Reshaping a nanobody against an ABM domain protein

A lone phenylalanine sits among the helices of this binding site, in an ABM domain-containing protein from Rhodobacterales. Around it lie small nonpolar side chains and several glutamates, bordered by loops and strands. The binder was a 121-residue nanobody. All structures and binding effects described here were predicted by computer, and none was measured in a laboratory.

Target sequence: MSVLERVRFKTIPGTNEAAFLKAAEATSIWAKQQPGFMYRTLVKDGDHWEDLVYWNNEANAKAAGEAFVRAPENAELGAMIAPDTVVMSHLPQMHEAYAKGY

Starting nanobody: EVQLVESGGGLVQAGGFLRLSCELRGSDRSVPNVAWFRQAPGKEREFVAGMFKSTVYGEFVKGRFTISRDNAKSTVYLQMSSLKPEDTAIYFCARLGMTYSGGQLNIDHYWGRGTQVTVSS

Backbone model:
């Protein structure tokens, strides 16, 4: 069953947004190489960010999480995340729909 | 295990220069993933510069600071120029760490004790 990995966080004060988004791009390049990766979108909600990643199953999502913290490509993004602000969930995908033309 | 030792802080006039050093000691002395942060009294700790696969600078730096490294000495430097009174703070280096356990991501850095920079007007 596909899962949504939902990570909500703030960036550390002083973080340059363009640099943060560039670091996020590096993590996307890395994530695309992980087994089970389906889709990622990073959205902003006021002073918070939500990083939303779909994986084909929970086991692959969690394996990617373990690999994420060891991969040097991801350190730059991690440095910009405010430590005590991270909330992470793995939510079963129960339904999906797409517009025509996607 | 890693231990981080900052040095090079002090009192300097506005417009002046300082070079901060962060020496890594212990079993894991690799210098990638080291960053500088600062904290002024009554303020939150803020990001200054990071040494990763590339270098990253905080918003306020605007070309005034340069981060660099010497792998042979296990040391990361912060060259500060055009210093302003608002740069007065304790400067910390950190070895960036992340852990993953039970489906949870934790940001878990190793911090030095800090070095004081005071910029007089």
């Amino acid at each position: 069953m596909s899962v949504l990995e939902r990570v909500r966080f703030k960036t550390i004060p002083g973080t340059n947004e363009a640099a943060f988004l560039k670091a996020a791009e590096a993590t996307s390049i890395w994530a695309k190489q992980q087994p089970g990766f389906m889709y990622r979108t990073l959205v902003k909600d006021g002073d918070h960010w939500e990083d939303l990643v779909y994986w084909n199953n929970e086991a692959n999502a969690k394996a990617a999480g373990e690999a994420f913290v060891r991969a040097p490509e991801n350190a730059e993004l991690g440095a910009m995340i405010a430590p005590d602000t991270v909330v992470m969930s793995h939510l079963p995908q129960m339904h999906e729909a797409y517009a025509k033309g996607y | 295990e890693v231990q981080l030792v900052e040095s090079g802080g002090g009192l300097v006039q506005a417009g002046g220069f300082l070079r901060l050093s962060c020496e890594l000691r212990g079993s894991d002395r690799s210098v990638p993933n080291v960053a500088w942060f600062r904290q002024a009294p009554g303020k939150e700790r803020e990001f200054v510069a990071g040494m990763f696969k590339s270098t990253v600078y905080g918003e306020f730096v605007k070309g005034r600071f340069t981060i660099s490294r010497d792998n042979a000495k296990s040391t990361v430097y912060l060259q500060m120029s055009s210093l302003k009174p608002e740069d007065t703070a304790i400067y910390f280096c950190a070895r960036l760490g992340m852990t993953y356990s039970g489906g949870q991501l934790n940001i878990d850095h190793y911090w030095g004790r800090g070095t004081q920079v005071t910029v007089s007007s």

Numbering runs sequentially along each chain, without an antibody scheme. Residues belong to the nanobody unless labelled as the target's. At the start, the framework lay against target Ile12 and Pro13, CDR2 covered target Ala75, Glu76, Ala79 and Met80, and CDR3 reached across target Phe68 to target Met88. Each step edited the best design so far, the incumbent, and was compared with it.

Step 1. Phe52Lys + Tyr57Phe + Gly58Ser + Gly103Val made predicted binding much weaker. No reliable pose emerged. In CDR2, Phe52 had rested on target Ala75, Glu76 and Ala79, while the other edited residues only grazed the target. Trading that ring for a flexible, charged chain may have been costly, but the edits could not be separated. The starting design remained the incumbent.

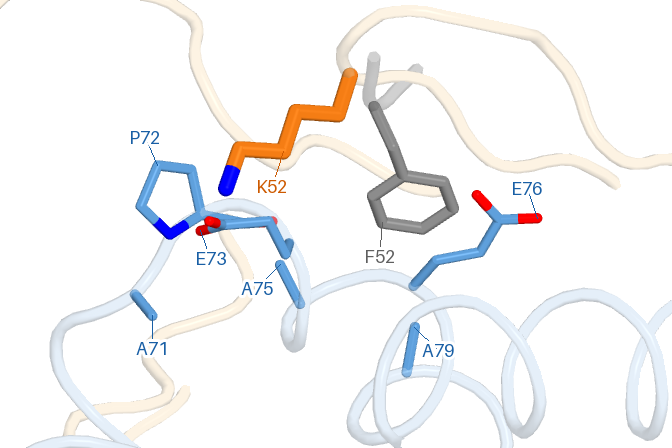
Phe52Lys, laid onto the earlier pose near target Ala75, Glu76 and Ala79, with the old side chain gray, the new one orange and target residues blue. Only one of the repeated predictions is pictured each time, with dashes for its possible hydrogen bonds; the text counts only contacts that most of the models share.

Step 2. Gly58Arg + Glu59Pro + Gln104Val + Ile107Ala underperformed badly in silico and was discarded. The model could not place it with confidence. Glu59 had shared a backbone hydrogen bond with target Gly14, Gln104 had bonded to the backbone of target Met88, and Ile107 had covered target Ile81 and Pro83. Proline lacks a backbone NH, valine has no polar side chain and alanine is short, so several contacts were at risk together.

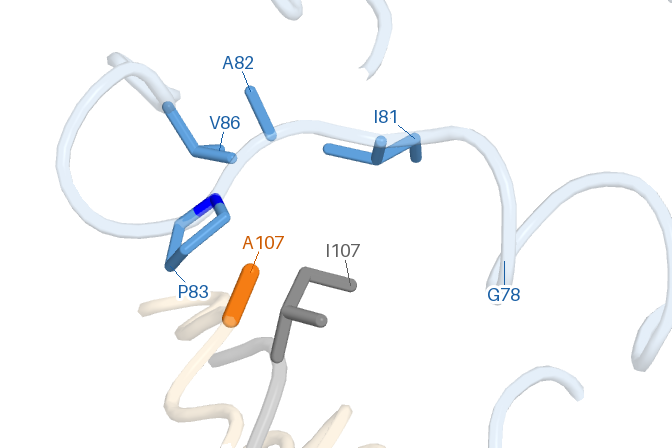
Ile107Ala beside target Ile81, Pro83 and Val86.

Step 3. With Leu96Phe, predicted affinity was lower, and leucine stayed. Both side chains lay against target Ala79 from CDR3, but other contacts shifted. Glu44 and Glu46 left target Pro13, and Asn33 left target Ala75, while Phe37 reached target Ala79 and Phe47 reached target Glu76. The bulkier ring probably nudged the nanobody into a less favorable position.

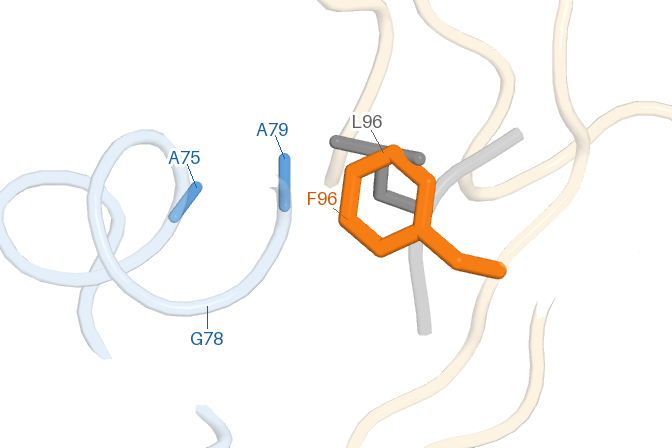
Leu96Phe near target Ala75, Gly78 and Ala79.

Step 4. Glu59Asn left predicted binding about the same and was not kept. Asparagine preserved the backbone bond to target Gly14 and added hydrogen bonds to target Asn16 and the backbone of target Thr15. Such bonds may gain little when they merely replace bonds to water.

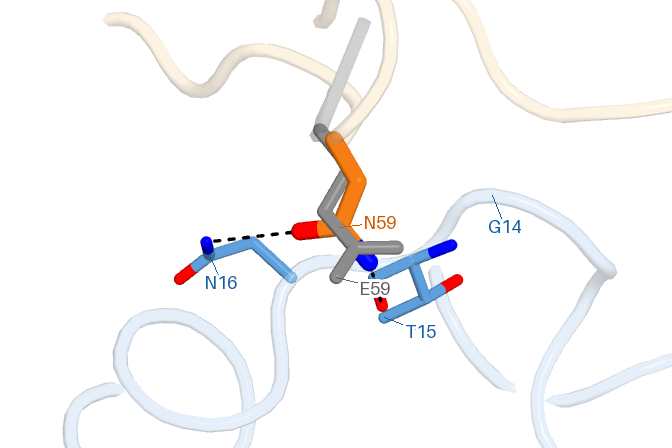
Glu59Asn alongside target Gly14, Thr15 and Asn16.

Step 5. For Phe52Tyr + Gly58Tyr + Gln104Ile + Ile107Trp, predicted affinity was far lower, so the incumbent stood. There was no trustworthy pose to inspect. The set enlarged the residues facing target Ala79 and Pro83, put a ring where glycine had been, and removed the amide that bonded to target Met88. Crowding was a plausible cause, though its location was unknown.

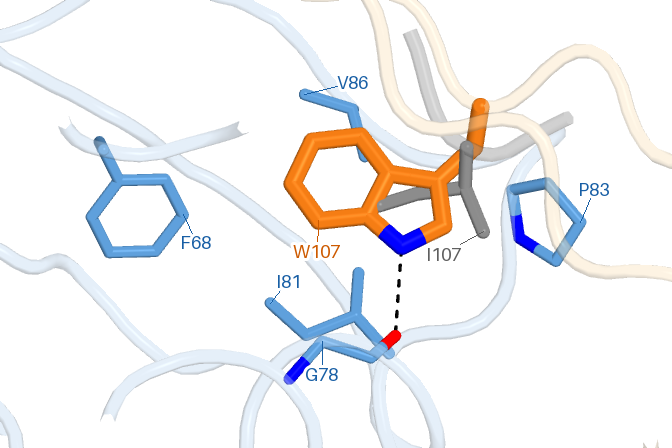
Ile107Trp among target Phe68, Ile81, Pro83 and Val86.

Step 6. Gly58Ala underperformed in silico and was dropped. Either residue only brushed target Gly14, yet with alanine the neighboring Glu59 lost its backbone bond to that residue and its contact with target Asn16. Phe52 also slipped off target Ala75. Glycine permits backbone shapes that other residues resist, and CDR2 may need one here.

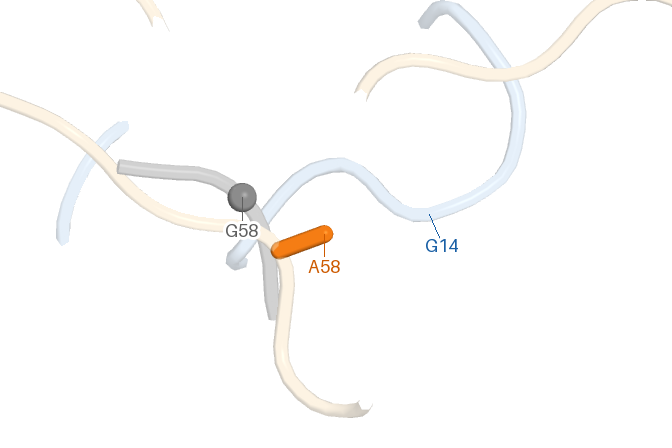
Gly58Ala next to target Gly14.

Step 7. After Gln104Asn, predicted affinity was essentially unchanged, and glutamine was retained. The shorter amide no longer bonded to the backbone of target Met88 and scarcely reached that residue. The bond apparently contributed little.

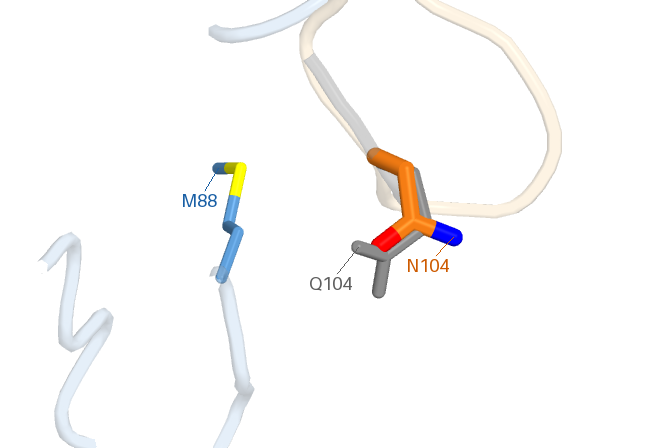
Gln104Asn near target Met88.

Step 8. Val56Lys gave weaker predicted binding and was set aside. Valine had nestled against target Glu76 and Met80. Lysine formed a salt bridge with the glutamate but lost the methionine, and Phe52 lost target Ala75. The charge pair seemed a poor exchange for nonpolar packing.

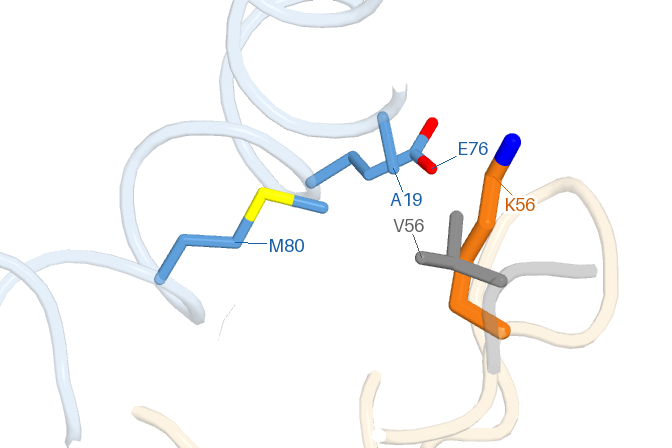
Val56Lys beside target Glu76 and Met80.

Step 9. Gly103Asp outperformed the incumbent in silico and took its place. At this CDR3 position, glycine had only skimmed target Lys62, Met88 and His90. Aspartate lay against the lysine and formed a salt bridge with it, while Leu105 gained contact with target Val86. Unlike the charge in step 8, this one sacrificed no existing packing, which may explain the difference.

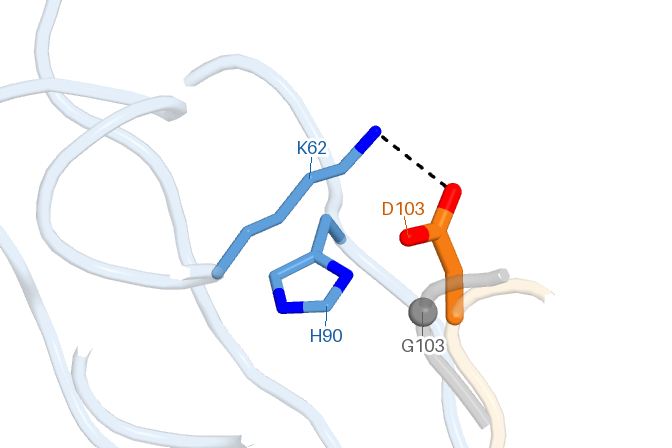
Gly103Asp near target Lys62 and His90.

Step 10. His109Phe raised predicted affinity and was carried forward along with Asp103. Histidine had made only glancing contact with target Gly78 and Ala79, whereas phenylalanine settled against target Ile12, Ala79 and Pro83. That nonpolar patch probably suited a hydrophobic ring better than a polar one. Elsewhere, Ser54 gained a hydrogen bond to target Glu76 and Leu96 reached target Gly78, although Asn33 left target Ala75 and Leu105 left target Val86.

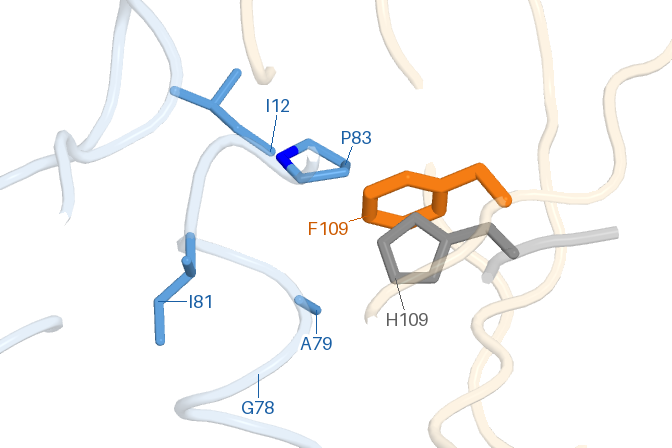
His109Phe among target Ile12, Ala79 and Pro83.

Step 11. Ser54Thr performed about as well as the incumbent in silico and was not adopted. Threonine kept the CDR2 hydrogen bond to target Glu76 and added another from its own backbone. Either small hydroxyl residue appeared adequate.

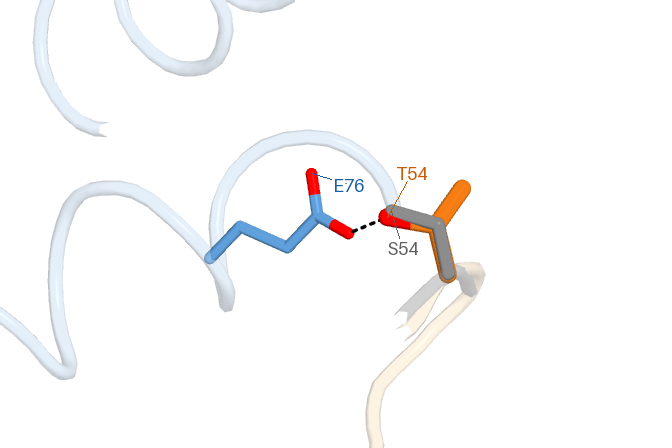
Ser54Thr next to target Glu76.

Step 12. Predicted binding for Val56Ala + Glu59Tyr + Tyr100Lys + Gln104Arg was much weaker, and the set was rejected. Tyr100 had spread over target Lys62, Gly65, Glu66, Val69 and Met88, of which lysine kept only the glycine. Ala56 hardly reached target Glu76 or Met80, and Arg104 held no lasting contact. Tyr59 kept the backbone bond to target Gly14 but lost the hydrogen bond to target Asn16. The combined loss of packing was a likely cause.

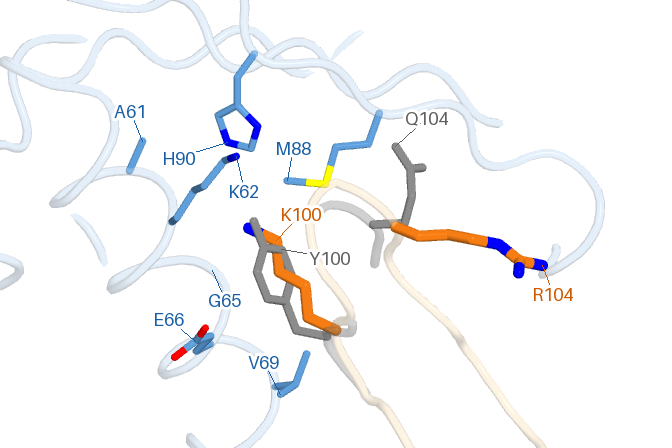
Tyr100Lys + Gln104Arg near target Lys62, Gly65, Glu66, Val69 and Met88.

Step 13. Val56Tyr + Met98Glu + Tyr100Trp + Gln104Trp lowered predicted affinity sharply, leaving the incumbent in place. No dependable pose was found. Met98 had lain on target Phe68, Val69 and Asn74, a largely nonpolar surface ill suited to a carboxylate. The larger rings might also have crowded the interface, and no single edit could be blamed.

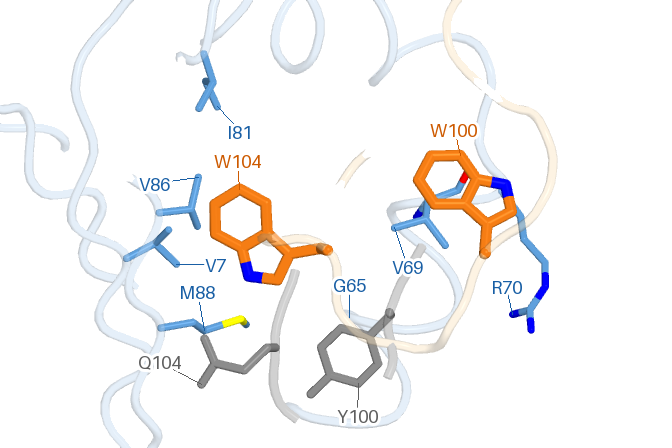
Gln104Trp + Tyr100Trp, laid onto the earlier pose near target Gly65, Val69, Val86 and Met88.

Step 14. Val56Ser made predicted binding far weaker, so valine stayed. Serine still touched target Glu76 and now hydrogen-bonded to it, but it lost target Met80. As with lysine in step 8, a polar contact did not compensate. Together, these single edits suggested that nonpolar contact with the methionine mattered.

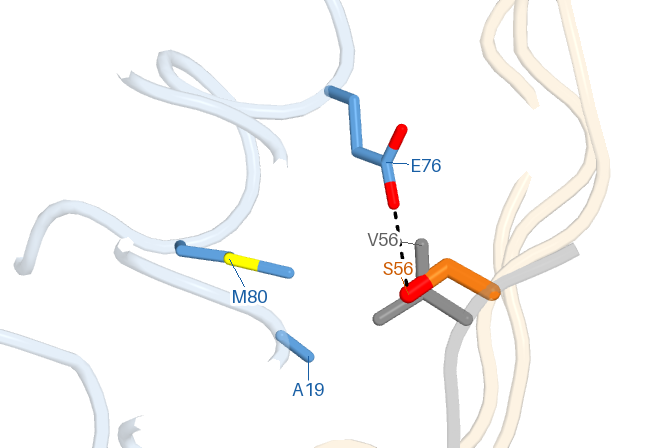
Val56Ser beside target Glu76 and Met80.

Step 15. With Ser54Thr + Asp103Gly + Gln104Tyr + Asp108Tyr, predicted binding was stronger, and this variant became the incumbent. Tyr104 kept the packing on target Met88 and hydrogen-bonded to the backbone of target Val86, where glutamine had bonded to that of the methionine. Thr54 again added a backbone bond to target Glu76. Restoring Gly103 gave up the salt bridge with target Lys62, and neither residue at 108 made a stable contact. Threonine alone had been neutral, but the source of the gain was not isolated.

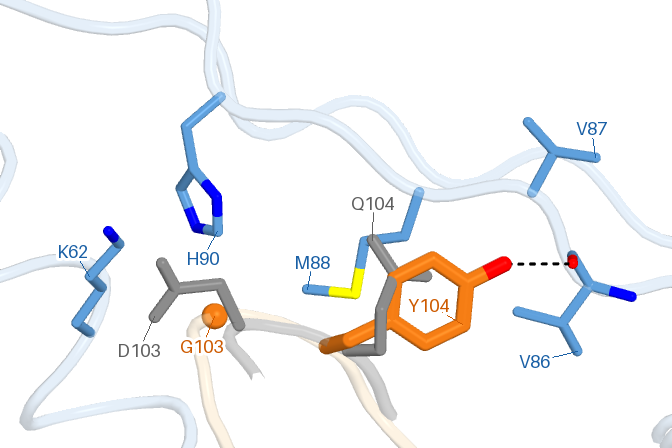
Gln104Tyr + Asp103Gly near target Lys62, Val86, Met88 and His90.

Step 16. Leu96Glu + Gly103Leu + Tyr104Asp + Phe109Asn underperformed by a wide margin in silico and went no further. Its pose was too uncertain to interpret. Leu96 had covered target Ala75, Gly78 and Ala79, Tyr104 had lain on target Met88, and Phe109 had met target Ile12, Ala79 and Pro83. Charged or polar groups would be expected to fit these surfaces poorly.

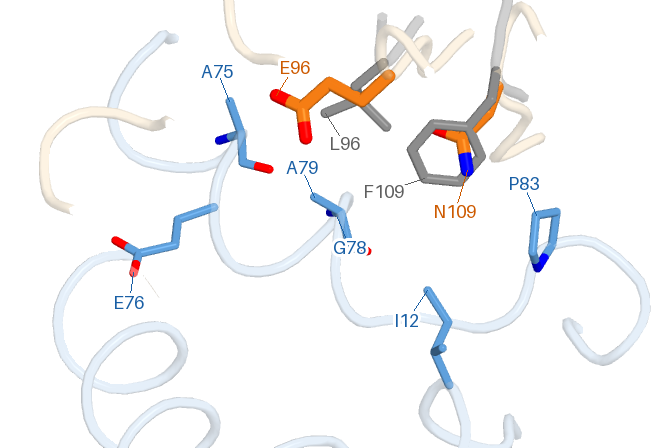
Leu96Glu + Phe109Asn near target Ile12, Ala75, Gly78, Ala79 and Pro83.

Step 17. Pro32Glu + Thr54Ser + Gly97Arg + Tyr104Gln produced no clear change in predicted affinity, and the incumbent was kept. Positions 32 in CDR1 and 97 in CDR3 had no persistent target contact before or after. Ser54 still bonded to target Glu76, and Gln104 regained its bond to the backbone of target Met88, while Lys53 left target Pro72. Neither Thr54 nor Tyr104 seemed indispensable, unless the accompanying edits masked their loss.

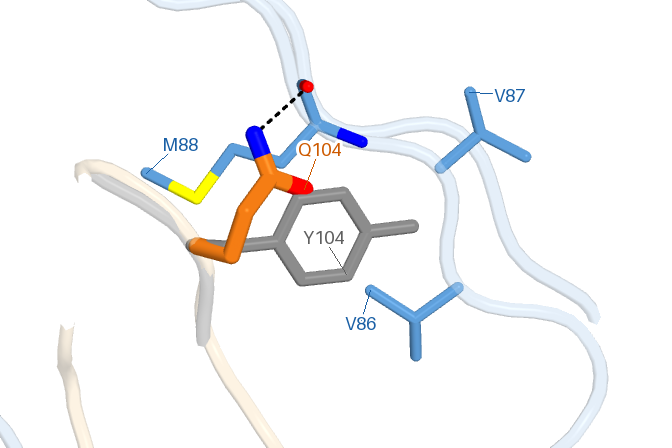
Tyr104Gln alongside target Val86, Val87 and Met88.

Step 18. Tyr57Phe lowered predicted affinity and was not retained. Both rings lay at the fringe of target Asn16, so the contacts did not explain the result. The hydroxyl may have helped to hold CDR2 in shape.

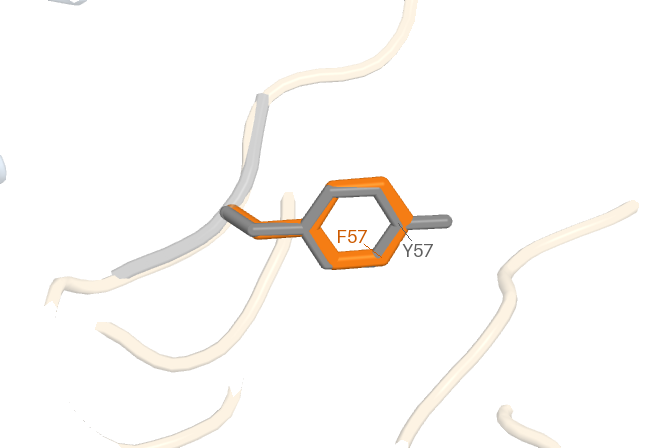
Tyr57Phe, with no target residue close enough to be drawn.

Step 19. With Leu105Met, predicted binding was much weaker, and leucine was kept. Leu105 had pressed against target Phe68, whereas the variant had no convincing pose. Methionine is also hydrophobic, but it is unbranched and more flexible, so the fit probably depended on leucine's shape.

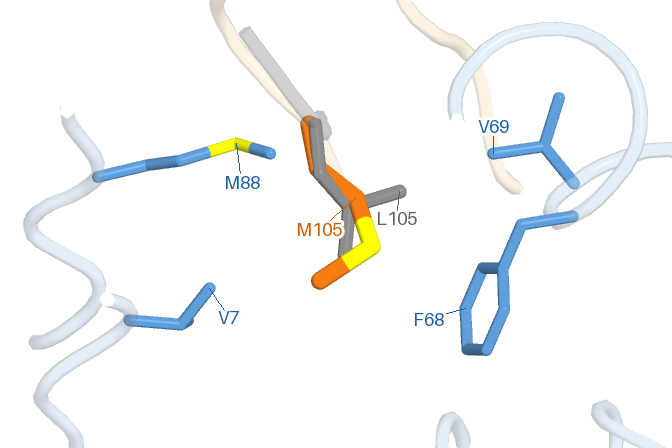
Leu105Met near target Phe68, Val69 and Met88.

The best design overall came from step 15. It differed from the start by Ser54Thr + Gln104Tyr + Asp108Tyr + His109Phe, had far higher predicted affinity, and was modelled with a confident interface.

Final nanobody: EVQLVESGGGLVQAGGFLRLSCELRGSDRSVPNVAWFRQAPGKEREFVAGMFKTTVYGEFVKGRFTISRDNAKSTVYLQMSSLKPEDTAIYFCARLGMTYSGGYLNIYFYWGRGTQVTVSS

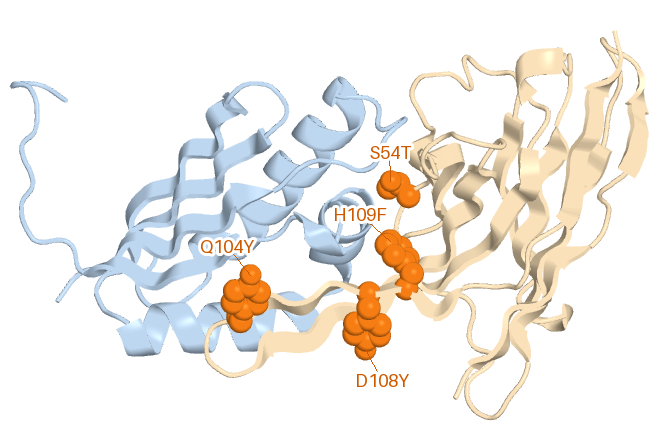
The whole final complex, with the target pale blue, the nanobody pale orange and the side chains that differ from the start shown as orange spheres.

Against this target, the predictions favored well-fitted nonpolar side chains. Single edits supported leucine at 105 against target Phe68, valine at 56 against target Met80, leucine at 96 over target Ala79, and phenylalanine at 109 against target Ile12, Ala79 and Pro83. Phe52, Met98, Tyr100 and Ile107 supplied further aromatic or aliphatic packing, although they were edited only in groups. Beside target residues 12 to 16, the framework and the backbone of residue 59 held the loop, with glycine preferred at 58 and tyrosine at 57.

The predictions allowed more freedom elsewhere: serine or threonine at 54 facing target Glu76, glutamate or asparagine at 59, and an amide or tyrosine at 104. Aspartate at 103 helped opposite target Lys62 but was absent from the best design. They argued against polar or charged residues at 56, a ring at 96, methionine at 105, a side chain at 58, and giving up nonpolar packing to gain a hydrogen bond or salt bridge.